The target was Sll0756, a protein from cyanobacteria, or possibly one domain of it. Its binding site was a patch of strands bordered by loops, and the binder was an antibody Fv.

The target sequence: MAAGAETCVPIALVGGEGNSVTKTVAAPTIPAGPLGMLGINITRNNWNTDWAVPGGTVFKRFVMTVTSNETNPFDIRMFLKYSDQTAAEVFNQSSFVFKPNTPLEIIGNVTPEEQPYQVNLFVNGLDSLGRTYTATLVGCR

The starting antibody: VH: EVQLVESGGGLVQPGGSLRLSCAASGLTISDYYMSWVRQAPGKGLEWVSVFTPLGKAFNADSVKGRFTISRDNSKNTLYLQMNSLRAEDTAVYYCARSEFSYMMDVWGQGTTVTVSS VL: DIQMTQSPSSLSASVGDRVTITCRASQSVNSNFNWYQQKPGKAPKLLIYADFALQSGVPSRFSGSGSGTDFTLTISSLQPEDFAIYYCQEEDGSRGTATFGPGTKVDIK

This is the structural model for those sequences.
């Protein structure tokens, strides 16, 4: 076991299993059924993914690994969400293009006094509609 | 300094055409989402059209088939070709930059289009 | 298109007041909201993006919050330069569009 800040554990998805998810960037849709028939327009999209930070552990950083085999650009943002309803944006890159076999690693540094309750990854882009990526989160202490 | 400067507005009769230009300086427009947003006199903001970095165009339903957004990278200029103009197209037209789709963090000063008999 | 309302449509307030503006989408969406300030004769200025993230150079008295269908812009202590019209904007990707709310005018009392 490595000493110091090299102990990393998986951080669980909100509403899913494990710490990793594969998603296809969805175009938001108007519902068919009764709301659409009444002329009520809504949008649904899958651009946000949240991970639940366990209480009782003091992390030094979070490491998000994003991979894709797509050649399309993605718009990518990452946020640390706090229980006082604030957030810190720790990564933003528009039109990001993955290179073969080269993961994107995003690091969110934190302090003992400012531990988030969730980490959010926001992935969209009008040029990436219908394109697929995989995101995995660990927290390091 | 990053700037967007719109031009090409004016008075035109219904059914007429205009082409708006948005010249950019201090940024390369092909790196960004570029939008047109309009504001009728005394009214709120209405999104009109967007051009993506890869060159895809998306238009509001109210202008589909009549307006065409385009970009000339060599002139660092965004265009809005407006055909079959109607009185309800009367507005100040703003050019706006976004790094992420519709997060419009840089705006031009606007150019006025008046469609009147 | 998504239907947006803003409440109130206008308000009068004094310097130092806490001001709250609410924007409501017609349906719960998994989308980000942005907030803009517009002064007479000027282009809009981005204040808040991603529901709650403060744009660079915007004073910390501005904050955003909310979820689902209801989103709120708060000015914790109103300043003379804050008298303007405020617009919310929902990113609507179903048609590649963006929808602005109708605006809230904040006037000096």
């Amino acid at each position: 076991m490595a000493a110091g800040a090299e102990t990393c554990v998986p951080i669980a998805l909100v509403g899913g299993e494990g710490n990793s998810v594969t998603k296809t960037v969805a175009a938001p849709t108007i519902p068919a059924g009764p709301l659409g028939m009444l002329g009520i327009n809504i949008t649904r999209n899958n651009w946000n993914t949240d991970w639940a930070v366990p209480g009782g552990t003091v992390f030094k950083r979070f490491v998000m690994t994003v991979t894709s085999n797509e050649t399309n650009p993605f718009d990518i943002r990452m946020f640390l969400k706090y229980s006082d309803q604030t957030a810190a944006e720790v990564f933003n890159q528009s039109s990001f293009v993955f290179k073969p076999n080269t993961p994107l690693e995003i690091i969110g540094n934190v302090t003992p006094e400012e531990q988030p309750y969730q980490v959010n990854l926001f992935v969209n882009g009008l040029d990436s509609l219908g394109r697929t990526y995989t995101a995995t989160l660990v927290g390091c202490r | 300094e990053v700037q967007l400067v719109e031009s090409g507005g004016g008075l035109v009769q219904p059914g007429g055409s205009l082409r708006l230009s948005c010249a950019a300086s201090g940024l390369t427009i092909s790196d960004y989402y570029m939008s047109w947003v309009r504001q009728a006199p005394g009214k709120g903001l209405e999104w009109v059209s967007v051009f993506t970095p890869l060159g895809k165009a998306f238009n509001a339903d109210s202008v589909k088939g009549r307006f065409t957004i385009s970009r000339d990278n060599s002139k660092n200029t965004l265009y809005l070709q407006m055909n079959s103009l109607r009185a309800e197209d009367t507005a100040v037209y703003y050019c706006a930059r976004s790094e992420f789709s519709y997060m419009m963090d840089v705006w031009g000063q606007g150019t006025t289009v008046t469609v009147s008999s | 298109d998504i239907q947006m309302t803003q409440s109130p449509s206008s308000l009068s307030a004094s310097v130092g007041d806490r001001v709250t503006i609410t924007c409501r989408a017609s349906q719960s969406v998994n989308s980000n909201f942005n907030w803009y300030q517009q002064k007479p004769g000027k282009a809009p200025k981005l204040l808040i993006y991603a529901d709650f993230a403060l744009q660079s150079g915007v004073p910390s008295r501005f904050s955003g919050s909310g979820s689902g269908t209801d989103f709120t812009l708060t000015i914790s202590s109103l300043q003379p330069e804050d008298f303007a019209i405020y617009y919310c904007q929902e990113e609507d990707g179903s048609r590649g569009t963006a929808t602005f709310g109708p605006g809230t005018k904040v006037d000096i009392k």

Every structure and outcome here came from computer prediction, and none was measured. Numbering runs sequentially along each chain. Antibody residues are marked VH or VL, and unmarked residues belong to the target.

At the outset, VH loops surrounded Leu126 and Asp127 and reached across to Asp75 and Arg77, while VL covered Phe79 and Phe122. Each trial was compared with the parent sequence, the best design up to that point.

We began with VH F58L/VL R95I. VH Phe58 had rested against Leu126, and VL Arg95 had grazed Ile30 and Asn41. Once these substitutions were made, the predicted interaction was undermined. No reliable pose emerged, but Leu126 may have needed the broad aromatic face that leucine lacks.

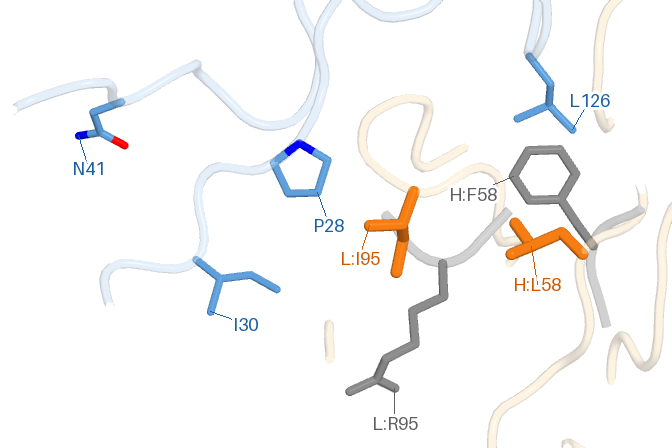
VL R95I/VH F58L near Pro28, Ile30, Asn41 and Leu126, with old side chains gray, new ones orange and target residues blue. These views use one predicted model apiece and draw its polar contacts as dashes; the text goes by what most predictions agree on, which may be fewer bonds.

Next came VH S101Y/VL S28N. VH Ser101 had brushed Asp75, Asn124 and Leu126, and VL Ser28 had brushed Thr43. This form was predicted to grip the target less tightly. Its placement was uncertain; perhaps tyrosine was too large for the space serine had occupied.

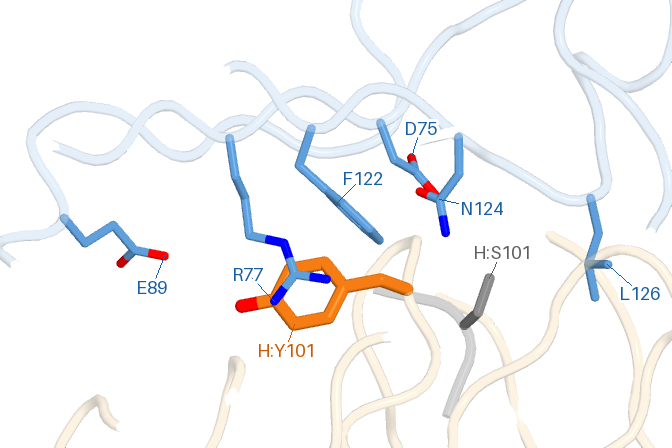
VH S101Y, overlaid on the parent's pose, near Asp75, Asn124 and Leu126.

VH F58W/VL G93W changed the ring beside Leu126 and a glycine lying lightly against Ala27, Pro28 and Trp47. The computed verdict was reduced binding. The complex could not be modelled with confidence, and either tryptophan might have crowded the interface.

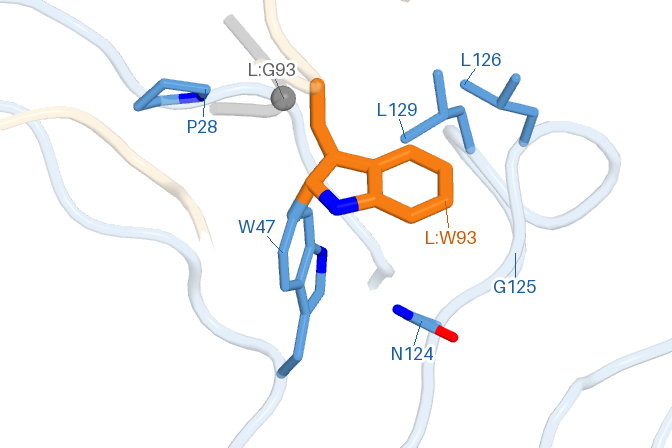
VL G93W near Pro28, Trp47 and Leu126.

VH Y102F/VL G93N altered that same glycine, along with a tyrosine that leaned on Leu126. Following these substitutions, the antibody was expected to bind less tightly. There was no dependable pose to inspect, though glycine's small size or backbone freedom may have mattered to VL's third binding loop.

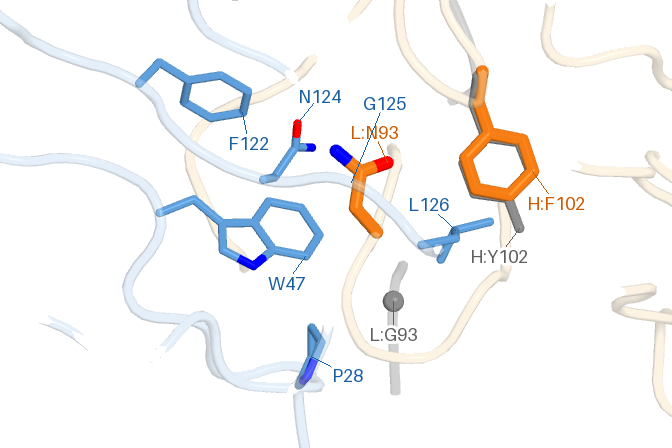
VL G93N/VH Y102F, overlaid on the parent's pose, near Trp47, Phe122 and Leu126.

In VH P53L/VL G96H, the proline had skimmed Ser95 and Asp127, and the glycine had skimmed Leu126. The variant lost predicted affinity and found no convincing pose. Proline and glycine both shape backbones, so either replacement could have distorted a loop.

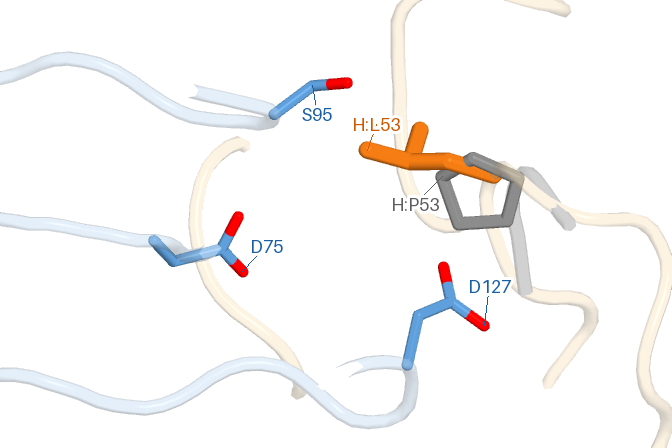
VH P53L near Asp75, Ser95 and Asp127.

We then tried VH M103Q/VL R95Y. VH Met103 had only just reached Arg77, while VL Arg95 lay at the edge of Ile30 and Asn41. With this pair in place, the modelled interaction was strengthened, and the variant became the parent sequence. VH Gln103 hydrogen-bonded to Arg77, VL Tyr95 settled against Pro28, and VL Tyr49 gained contact with Arg77. An amide oxygen plausibly suited arginine better than methionine's sulfur had, although the two substitutions were not tested separately.

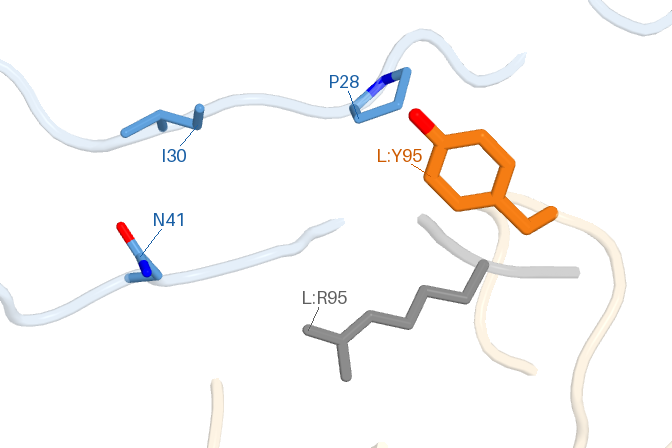
VL R95Y near Pro28, Ile30 and Asn41.

VH Y102F/VL N30D revisited the tyrosine against Leu126 and changed an asparagine whose backbone bonded to Asn48. This form was predicted to grip more tightly, and both substitutions were carried forward. VL Asp30 kept the backbone bond, VH Phe102 had no consistent contact, and VL Tyr49 lost its packing against Glu89. Those contacts did not explain the gain, though the added negative charge may have suited nearby Arg44. Since VH Y102F was tolerated here, its earlier partner, VL G93N, became the likelier cause of that earlier loss.

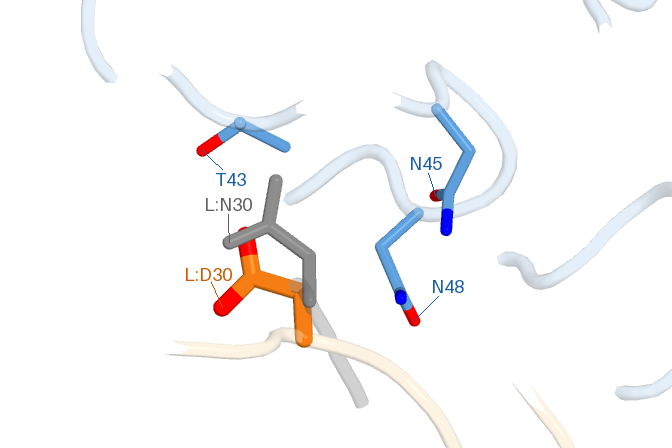
VL N30D near Thr43, Asn45 and Asn48.

The next trial was VH F100L/VL Q27N. VH Phe100 had nestled among Asp75, Arg77, Asn92, Gln93 and Ser94, and VL Gln27 had lain against Asn41. The predicted verdict was sharply reduced binding, with no trustworthy pose. Leucine probably could not fill the space of so well surrounded a ring, though the shorter VL side chain may also have contributed.

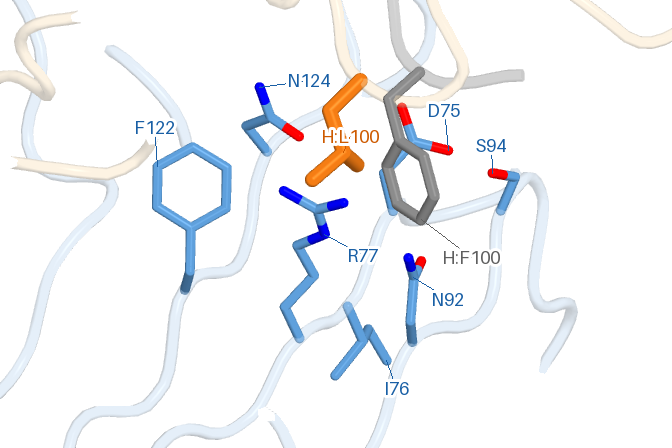
VH F100L near Asp75, Arg77, Asn92 and Ser94.

In VH T52Y/S101Y, the threonine had fitted against Leu126 and Asp127, hydrogen-bonding to the latter, while the serine had grazed Asp75 and Leu126. Following this change, the antibody was expected to bind far less tightly. Its position was unresolved, and two large rings around Leu126 may simply have been too much bulk.

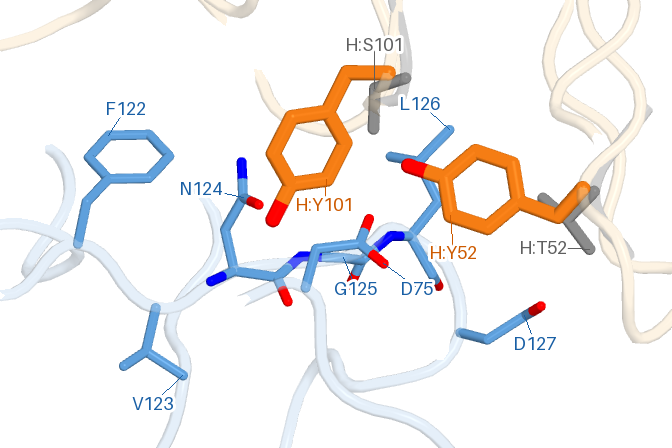
VH S101Y/T52Y, overlaid on the parent's pose, near Asp75, Leu126 and Asp127.

VH F58T/VL G93P replaced the ring on Leu126 and the glycine now skirting Pro28, Trp47 and Leu126. The variant lost much of its predicted affinity and had no credible pose. Every replacement at either position had fared poorly, suggesting preferences for phenylalanine and glycine, but none had been tried alone.

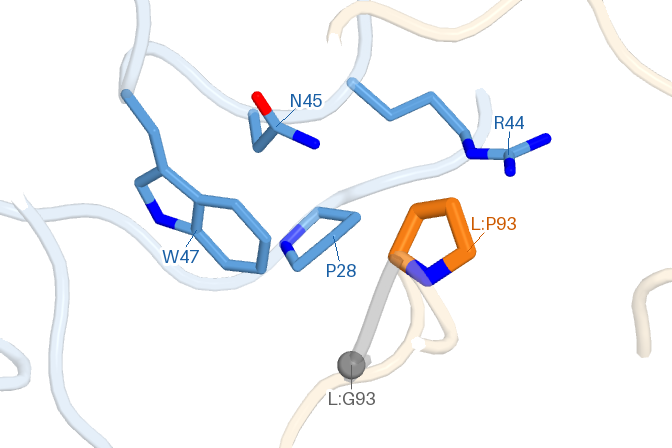
VL G93P, overlaid on the parent's pose, near Pro28, Asn45 and Trp47.

VH T52S/Q103S shortened the residues that hydrogen-bonded to Asp127 and Arg77, respectively. Once both were serine, the computed interaction was severely undermined. The two bonds survived, yet VH Ser52 no longer packed against Leu126 and Asp127. Elsewhere, VL Ser94 left Pro28 and VL Tyr49 regained its packing against Glu89. Hydrogen bonds alone apparently were not enough, and threonine's methyl group may have supplied a useful snug fit.

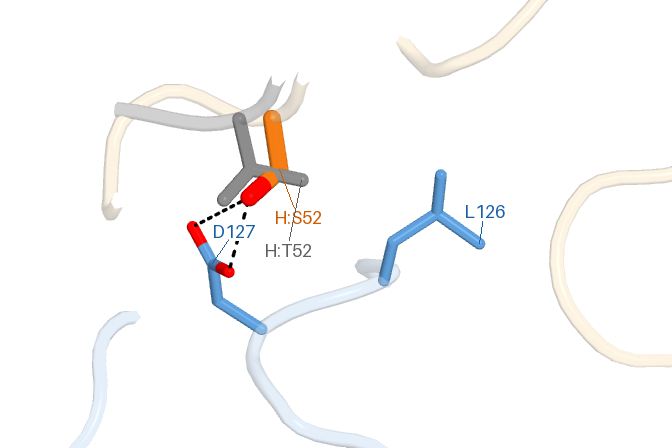
VH T52S beside Leu126 and Asp127.

VH P53W/L54P changed the proline near Ser95 and Asp127, and a leucine that touched Pro73 and Asp127 and bonded to the latter through its backbone. This form was predicted to grip far less tightly. No clear pose was obtained, but proline lacks a backbone NH to donate, and moving it along the loop could have disrupted the fit around Asp127.

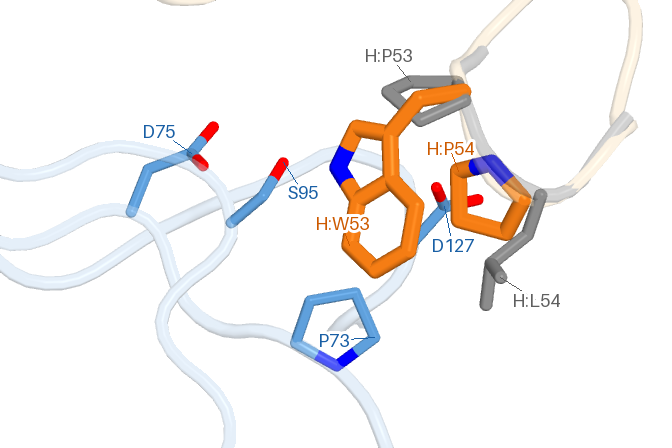
VH P53W/L54P, overlaid on the parent's pose, near Pro73, Ser95 and Asp127.

With VL E91M/Y95R, we replaced a glutamate in faint contact with Trp47 and a tyrosine by now only brushing Pro28. The computed verdict was greatly improved binding, making this the parent sequence. VL Met91 lay against Trp47 and made a backbone hydrogen bond to Asn45, while the restored VL Arg95 had no stable contact. VH Phe100 also reached Ile76 and Phe122, and VH Ser101 closed onto Leu126. A flexible, nonpolar side chain likely suited tryptophan better than a carboxylate had, though the return to arginine may have helped too.

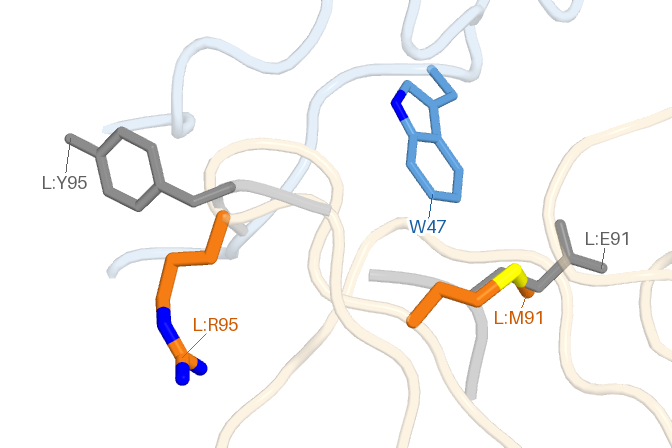
VL E91M/Y95R near Trp47, with the parent overlaid on the new pose.

VL E90P/M91T changed that methionine on Trp47 and its neighbour, which had no regular target contact. Following these substitutions, the antibody was expected to bind much less tightly. VL Thr91 scarcely reached Trp47 and lost the Asn45 bond, while VL Pro90 stayed clear of the target. VH Glu99 regained Ser94, but VH Phe100 lost Phe122, VL Ile2 lost Arg44, and VL Asp30 no longer packed against Asn45. Threonine was probably too short, and proline may have bent the loop.

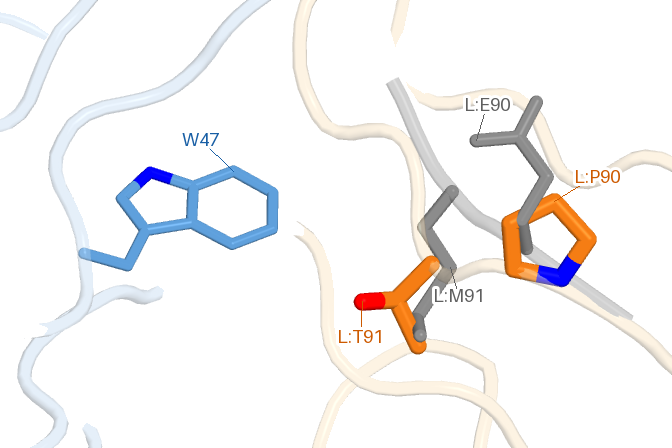
VL M91T/E90P near Trp47, with the parent overlaid on the new pose.

In VH D31L/S101R, the aspartate had grazed Ser95 and the serine had sat against Leu126. The variant suffered a large loss of predicted affinity and could not be placed reliably. As with tyrosine, a long side chain at VH position 101 may have lacked room.

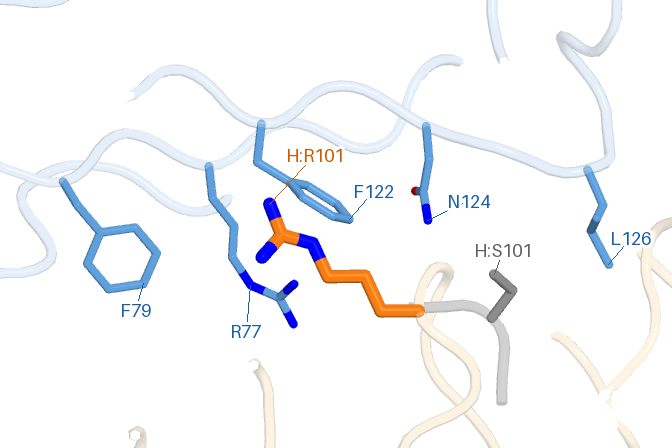
VH S101R, overlaid on the parent's pose, near Arg77, Phe122 and Leu126.

The best design overall was therefore the one produced by VL E91M/Y95R. It differed from the start by VH Y102F/M103Q and VL N30D/E91M, and was predicted to bind far better, with a confidently modelled interface.

Its sequence: VH: EVQLVESGGGLVQPGGSLRLSCAASGLTISDYYMSWVRQAPGKGLEWVSVFTPLGKAFNADSVKGRFTISRDNSKNTLYLQMNSLRAEDTAVYYCARSEFSFQMDVWGQGTTVTVSS VL: DIQMTQSPSSLSASVGDRVTITCRASQSVDSNFNWYQQKPGKAPKLLIYADFALQSGVPSRFSGSGSGTDFTLTISSLQPEDFAIYYCQEMDGSRGTATFGPGTKVDIK

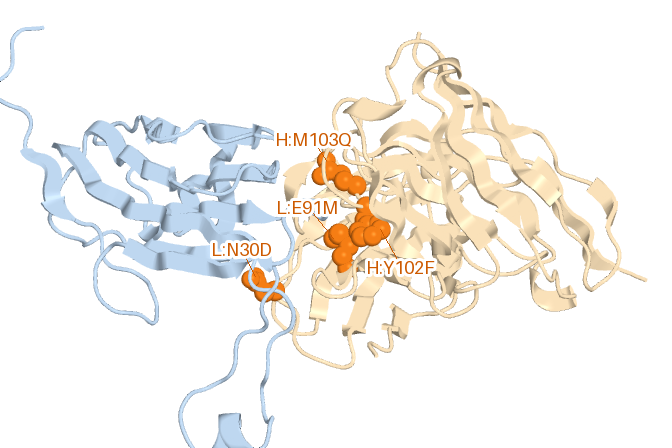
The final complex, with the target pale blue, the antibody pale orange and side chains that differ from the start as orange spheres.

So what did this target want? The predictions favored a close fit around Leu126 and Asp127, supplied by aromatic rings at VH Tyr33, Phe58 and Phe102, a small VH Ser101, and the packing and hydrogen bonds of VH Thr52 and Leu54. On the strands, they favored the ring of VH Phe100 among Asp75, Arg77 and Phe122, with polar VH Gln103 bonding to Arg77. VL Tyr49 bonded to Glu89, and VL Ala50 and Phe52 covered Phe79.

Along the stretch from Arg44 to Asn48, they favored nonpolar VL Met91 against Trp47, a web of hydrogen bonds from VL Asp30, and VL Gln27 and Asp92 engaging Arg44, the latter through a salt bridge. With the caution that substitutions always came in pairs, the predictions argued against bulk at VH 101, shortening VH 52, VH 100 or VL 91, replacing VH Phe58, and disturbing the loop-shaping VH Pro53 and VL Gly93.